# Pairing with an exposed strand on a PASTA domain protein

An exposed strand is awkward to bind. Its backbone needs hydrogen-bond partners to replace the water it loses, and its small residues offer little to grip. The site considered here, on a PASTA domain-containing protein from Streptomyces atroolivaceus, sets such a strand among helices and loops that mix rings with both kinds of charge.

Target sequence: MEVVDEVTSAGLGLSVRDATSLGRYIPPEMTRAYAVCFTEDKPEYAAIDLFVVPSAESCPAKRGAVVPRPPVPDVTGRTSAEAVALMASTGFQPDRMTAQDEEKPSRRLDSRTARNWRVCSQSPAAGKPFDADEKILMRISADCRTKPKIPSE

Starting minibinder, 94 residues: MKTIEVKKENPEEFLKIIEEFLEKIIGIEAVVVLYLTESGKWLLQAGTPDPDVSIYSKIKSPNTQELYSPEKGFTIELDLDKKILTIEYDPELQ

Computed backbone of the complex, before any changes:
């Protein structure tokens, strides 16, 4: 995101936030997948706030406008770190996300511990309407070529 | 004000320390990343789901990055050259 370089080169502080009323978590690893809709100068903090939406979405007419919540994204094939980021950008809280070793299902994993493992299946399924109370389960493996395969749903 | 200073050889250890500080001392859930911008500068960044919290990232010099939140009363400085992490915070705001 070119604006990140402009702000940091000016010696200013930078924050990145959701441009809409959804208040979505903007994962730091995925900031390049976002478009800047608005900026706000914070001279009292020597900083600039950036207000963004995912690149596939249109910017709202004004900051904080009410918009529909997007459906559950498809995170199969993504790394565990990317999958957490994409789920969080939809509005799911990270503390409601669990990564499970597909080959050792009783083992729950911290996404940072297995950051580069791939998501083999997910619950809820991609395209399901957002439900803030739903828990996210992702089965992960170093690669998903090992048996068994678990269908996405 | 309290100050924590840590020296580590592996930069990834600093990221874990920052996340633990933010979660356990400040009380916010955050993911911390250190990455190269398109212009080739290191940037230390933190993301949090709390809409009322802003954590600012600043490049003080090519090898010195800063995270700060005036509202939460902390400043974190990472010196990649000296491999020193410095955290300064106000315990009364916590």
């Amino acid at each position: 995101m070119e604006v990140v370089d402009e702000v940091t080169s000016a010696g200013l502080g930078l924050s990145v936030r959701d441009a809409t009323s959804l208040g979505r978590y903007i994962p730091p690893e995925m900031t390049r997948a976002y478009a800047v809709c608005f900026t706000e100068d914070k001279p009292e903090y020597a900083a600039i706030d950036l207000f963004v939406v995912p690149s596939a979405e249109s910017c709202p007419a004004k900051r904080g406008a009410v918009v529909p919540r997007p459906p559950v994204p498809d995170v199969t094939g993504r790394t565990s770190a990317e999958a957490v980021a994409l789920m969080a950008s939809t509005g799911f809280q990270p503390d409601r996300m669990t990564a499970q070793d597909e080959e050792k299902p009783s083992r729950r994993l911290d996404s940072r511990t297995a950051r580069n493992w791939r998501v083999c299946s997910q619950s809820p399924a991609a395209g399901k309407p957002f439900d803030a109370d739903e828990k996210i389960l992702m089965r992960i493996s170093a690669d998903c070529r090992t048996k068994p395969k678990i269908p996405s749903e | 004000m309290k100050t924590i200073e840590v020296k580590k050889e592996n930069p990834e250890e600093f990221l874990k320390i920052i996340e633990e500080f933010l979660e356990k001392i400040i009380g916010i859930e955050a993911v911390v990343v250190l990455y190269l911008t398109e212009s080739g500068k290191w940037l230390l960044q933190a993301g949090t789901p709390d809409p009322d919290v802003s954590i600012y990232s600043k490049i003080k010099s090519p090898n010195t990055q800063e995270l700060y939140s005036p509202e939460k009363g902390f400043t974190i400085e990472l010196d990649l050259d000296k491999k020193i992490l410095t955290i300064e915070y106000d315990p009364e705001l916590q």

Each design added mutations to the current lead, the best binder up to that point. All structures and binding outcomes were computed, not measured.

## The binder's central strands

Glu29Pro + Val32Leu + Tyr35Phe was predicted to leave binding about unchanged from the start. Binder position 32 gave up a backbone hydrogen bond to target Arg112, although the binder's helix picked up new contacts with that arginine. Phe35 settled against target Pro28. Gains and losses may have cancelled, and the starting design remained the lead.

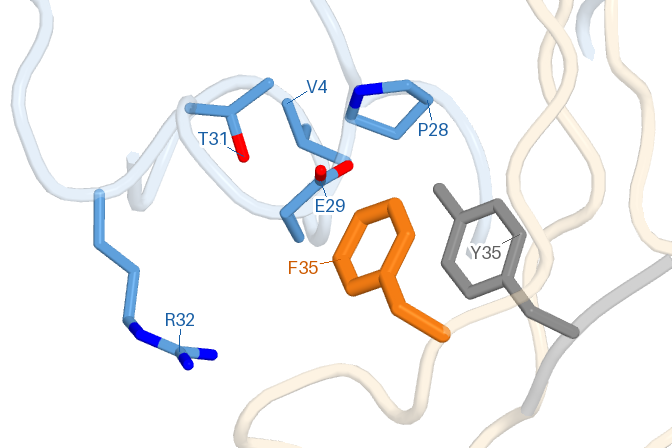
Tyr35Phe near target Pro28, Glu29 and Thr31, with the old side chain in gray, the new one in orange and target residues in blue. In every panel, a dashed line is a polar contact in that particular model; some don't hold up in repeat predictions, and the text doesn't count them.

Ser57Gly + Tyr68Phe was predicted to strengthen binding. Gly57 kept the backbone-to-backbone hydrogen bond with target Leu14. Phe68 still lay on target Gly13 but, lacking a hydroxyl, no longer bonded to the backbone of target Tyr45 and Ala46. Elsewhere, binder Glu29 gained a salt bridge to target Arg96, and binder Tyr35 gained packing and a hydrogen bond at target Pro28. The pair may have let the binder seat itself better, and both mutations were carried forward.

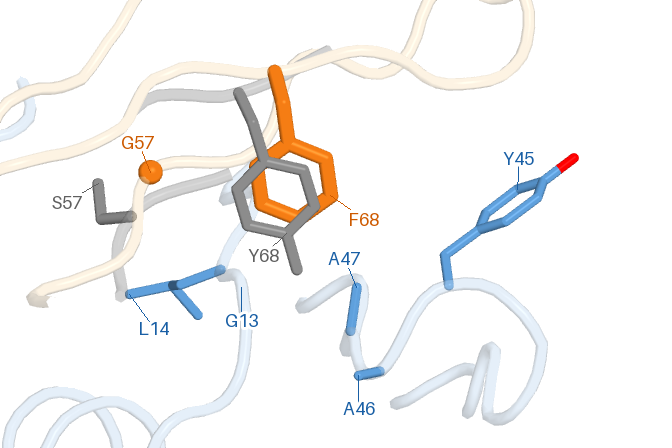
Tyr68Phe and Ser57Gly beside target Gly13, Leu14, Tyr45 and Ala46.

Ala30Leu + Leu43Val + Ile59Val was expected to reduce affinity relative to the new lead. Binder Leu43 and Ile59 had both rested on target Thr8, whose methyl group offers a small nonpolar foothold. Val59 kept that contact, but Val43 hardly reached it, and Leu30 found no lasting partner. Thinner packing around the threonine is a plausible cause.

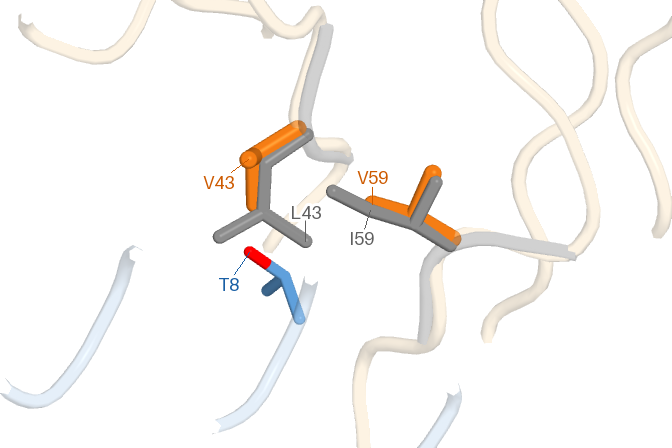
Leu43Val and Ile59Val around target Thr8, with the old binder overlaid on the new pose.

With Gly47Ser + Gly57Ser, the design was predicted to bind more weakly. Ser47 added contact with target Tyr25 and a hydrogen bond to the backbone of target Ile26, while the restored Ser57 kept the strand pairing. However, the salt bridge to target Arg96 and the hydrogen bond to target Pro28 disappeared, suggesting that a local gain came at a wider cost.

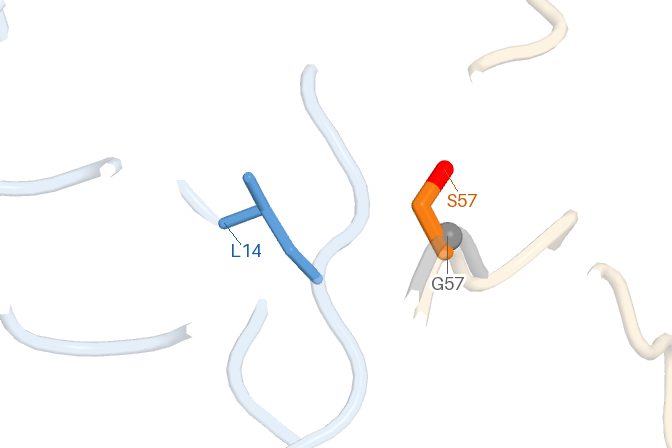
Gly57Ser opposite target Leu14.

Gly47Leu + Phe68Tyr was expected to hurt binding. Leu47 reached target Ile26, Pro27 and Pro28, and Tyr68 recovered its hydrogen bonds to the target backbone. Again the polar links to target Arg96 and Pro28 were lost. Because position 47 also changed in both reversions, neither showed whether Gly57 or Phe68 mattered more.

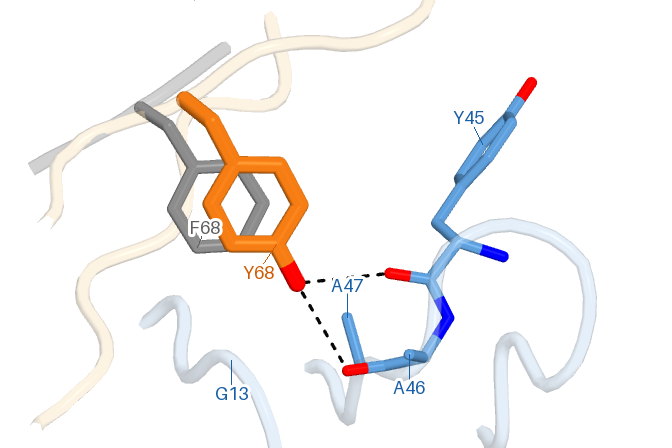
Phe68Tyr beside target Gly13, Tyr45 and Ala46.

## The loops and the strand edge

Ala30Ser + Gly47Leu + Val53Asp made the design less likely to bind, by the model. Ser30 had no stable contact, and Asp53 only grazed target Arg17 despite their opposite charges. Leu47 pressed on target Ile26 and Pro28, and the same two polar links vanished. Every side chain tried at binder position 47 accompanied this pattern, so glycine may leave room that the fit needs.

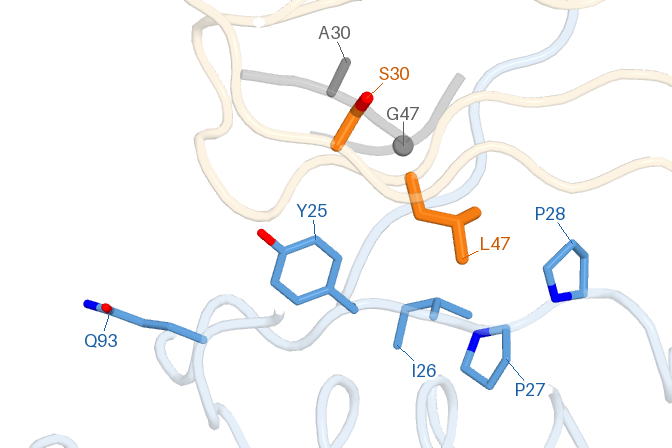
Gly47Leu and Ala30Ser with target Tyr25, Ile26, Pro28 and Gln93.

Pro51Thr + Lys58Tyr was predicted to weaken binding. Thr51 preserved a backbone hydrogen bond to target Arg17. Where Lys58 had lain on target Gly11 and Leu12, the tyrosine covered Leu12 and Gly13 and bonded to the backbone of target Tyr45. These local contacts do not explain the decline, though the links to target Arg96 and the Pro28 backbone were again missing.

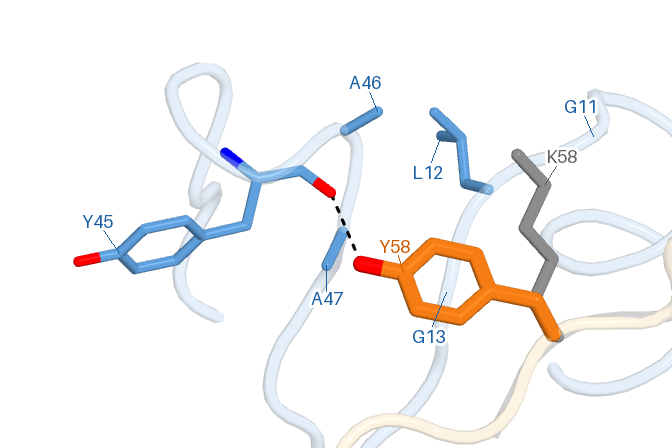
Lys58Tyr near target Gly11, Leu12, Gly13 and Tyr45.

For Pro51Trp + Ile59Ser, the prediction was weaker binding. Trp51 kept the backbone bond to target Arg17 and added contact with target Gly23, but Ser59 largely let go of target Thr8. As with the earlier valines, removing hydrocarbon near that threonine may have been costly.

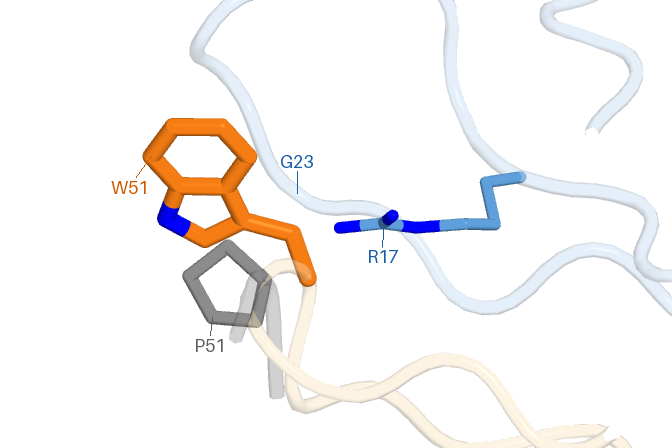
Pro51Trp beside target Arg17 and Gly23.

## Aromatic contacts across the sheet

Ala30Asn + Tyr35Trp + Tyr56Asp was expected to reduce affinity sharply, and the binder could not be placed reliably on the target. In the current lead, Tyr56 spread over target Gly13, Leu14, Ser15, Tyr45 and Ala47 and hydrogen-bonded to target Lys42 and Asp49. Aspartate would remove that broad ring and put a negative charge near Asp49. This is a likely cause, although the other two mutations may have contributed.

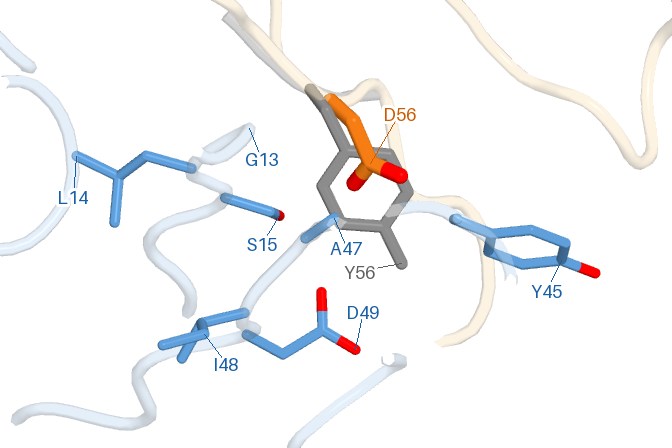
Tyr56Asp near target Gly13, Ser15, Tyr45 and Asp49, with the variant overlaid on the earlier design's pose.

Tyr35Phe + Ile55Trp had little predicted effect on binding and was not kept. Phe35 lost the hydrogen bond to target Pro28 but still lay against target Pro28 and Glu29. Trp55, like the isoleucine before it, only brushed target Leu14 and Ser15. The salt bridge to target Arg96 also went, so losing those two polar links cannot by itself explain the earlier setbacks.

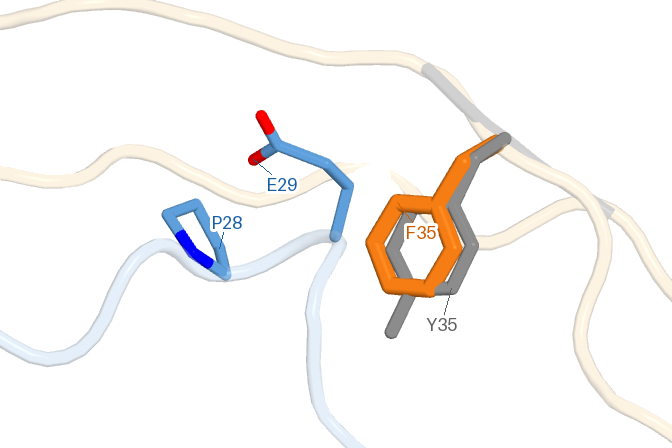
Tyr35Phe against target Pro28 and Glu29, with the old binder overlaid on the new pose.

Val33Trp + Lys58Tyr was expected neither to help nor to hurt, and the current lead stayed. Val33 had touched target Pro28, whereas tryptophan covered the whole stretch from Tyr25 to Pro28. Tyr58 repeated its earlier contacts. Meanwhile, binder Tyr35 and Glu38 lost some of theirs, perhaps offsetting the added aromatic surface.

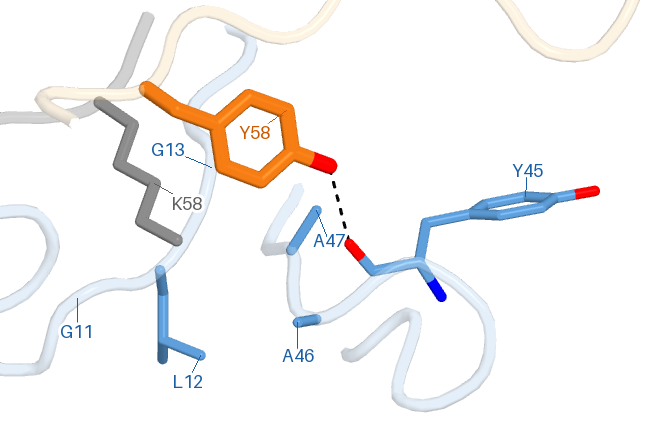
Lys58Tyr alongside target Leu12, Gly13 and Tyr45.

## The polar rim

Ala30Arg + Pro70Val was predicted to weaken binding. Ala30 had sat near target Asp95, yet arginine formed no lasting contact there. Val70 leaned on target Tyr45, as proline had. The cost may have arisen elsewhere, since binder Tyr35 and Tyr56 lost hydrogen bonds to target Pro28 and Lys42, respectively.

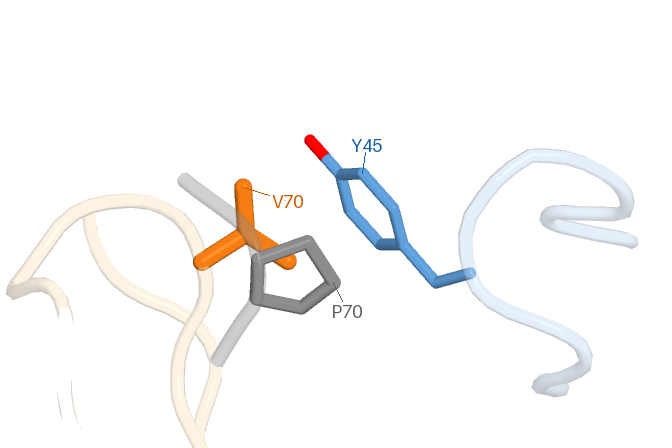
Pro70Val next to target Tyr45.

Val31Asn + Lys41Arg + Pro49Thr was expected to enhance affinity. Asn31 exchanged valine's contact with target Gln93 for a hydrogen bond to target Tyr25 and packing on Tyr25 and Pro94. Arg41 lay along target Thr8 and Ser9 and bonded to the serine, which lysine had scarcely reached in the previous lead. Thr49 hydrogen-bonded to target Gln93 through both backbone and side chain, where proline, with no backbone NH or hydroxyl, had only rested against it.

Nearby, the backbones of binder Glu29 and Ala30 gained bonds to target Gln93 and Asp95, respectively. Polar partners appear to suit this rim, though no single mutation can take the credit. All three were carried forward.

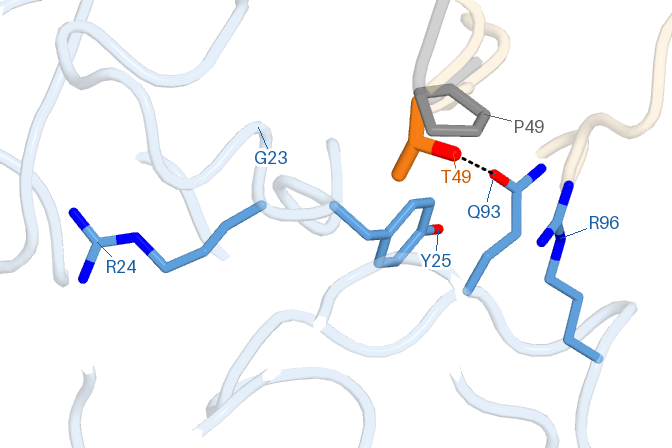
Pro49Thr among target Tyr25, Gln93 and Arg96.

Ala30Ser + Thr48Ser left the design less likely to bind than this new lead, by the model. Ser30 lost the backbone bond to target Asp95, and Ser48 lost threonine's faint contact with target Tyr25 and Gln93. Binder Thr49 also lost its backbone bond to Gln93. Even small substitutions may shift a loop enough to break such bonds.

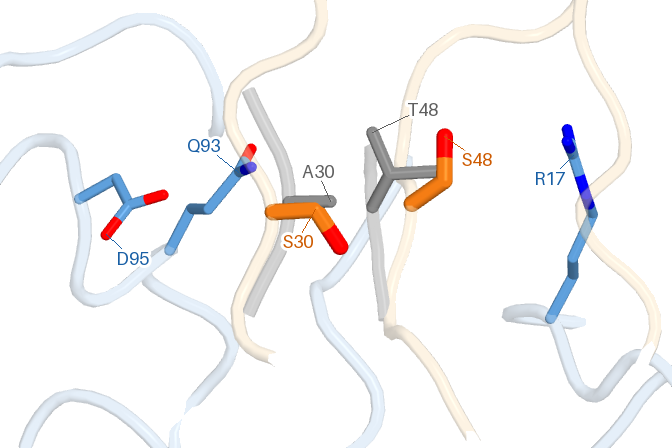
Ala30Ser and Thr48Ser with target Arg17, Gln93 and Asp95.

Thr37Glu + Ser54Tyr was expected to hurt binding. Binder Thr37 had hydrogen-bonded to target Asp5. Glutamate bonded to target Thr8 instead and brought its negative charge close to the aspartate. Tyr54 gained contacts with target Arg17 and Asp49, but binder Glu29 lost its links to target Gln93 and Arg96. Repulsion and those losses may have outweighed the gains.

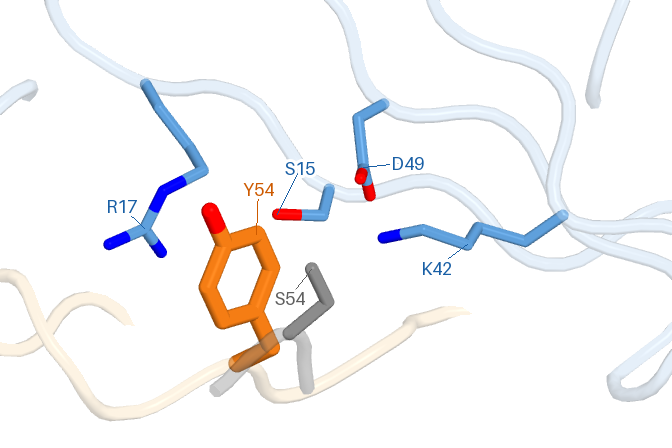
Ser54Tyr near target Ser15, Arg17 and Asp49.

## The whole interface

The best design overall carried Val31Asn + Lys41Arg + Pro49Thr + Ser57Gly + Tyr68Phe. It was predicted to bind far more tightly than the start, with a confidently modelled interface.

Final sequence: MKTIEVKKENPEEFLKIIEEFLEKIIGIEANVVLYLTESGRWLLQAGTTDPDVSIYGKIKSPNTQELFSPEKGFTIELDLDKKILTIEYDPELQ

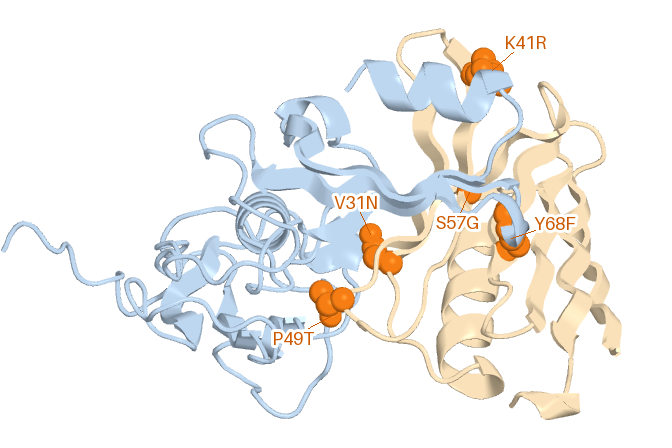
The final complex, with the target in pale blue, the binder in pale orange and side chains that differ from the start as orange spheres.

The predictions favor a binder that pairs its backbone with target Leu14 and lays aromatic rings over the neighboring Gly13. Here Gly57, Tyr56 and Phe68 filled those roles. Along the target's first helix, they favor full-sized aliphatic side chains at binder positions 43 and 59 against Thr8, small hydroxyl groups at 37 and 39 for Asp5, and arginine at 41 for Ser9. The target's loops suit a ring at binder position 35 against Pro28, with the hydroxyl apparently optional, and neutral hydrogen-bonding side chains at 31 and 49 for Tyr25 and Gln93.

Because mutations came in groups, the cautions are inferences. The predictions argue against placing acids at binder positions 37 or 56, which face target aspartates, against trimming the packing around target Thr8, and against enlarging binder Ala30 or Gly47. Extra bulk often made new contacts without improving predicted binding, so each addition is best judged by what it does to the whole interface.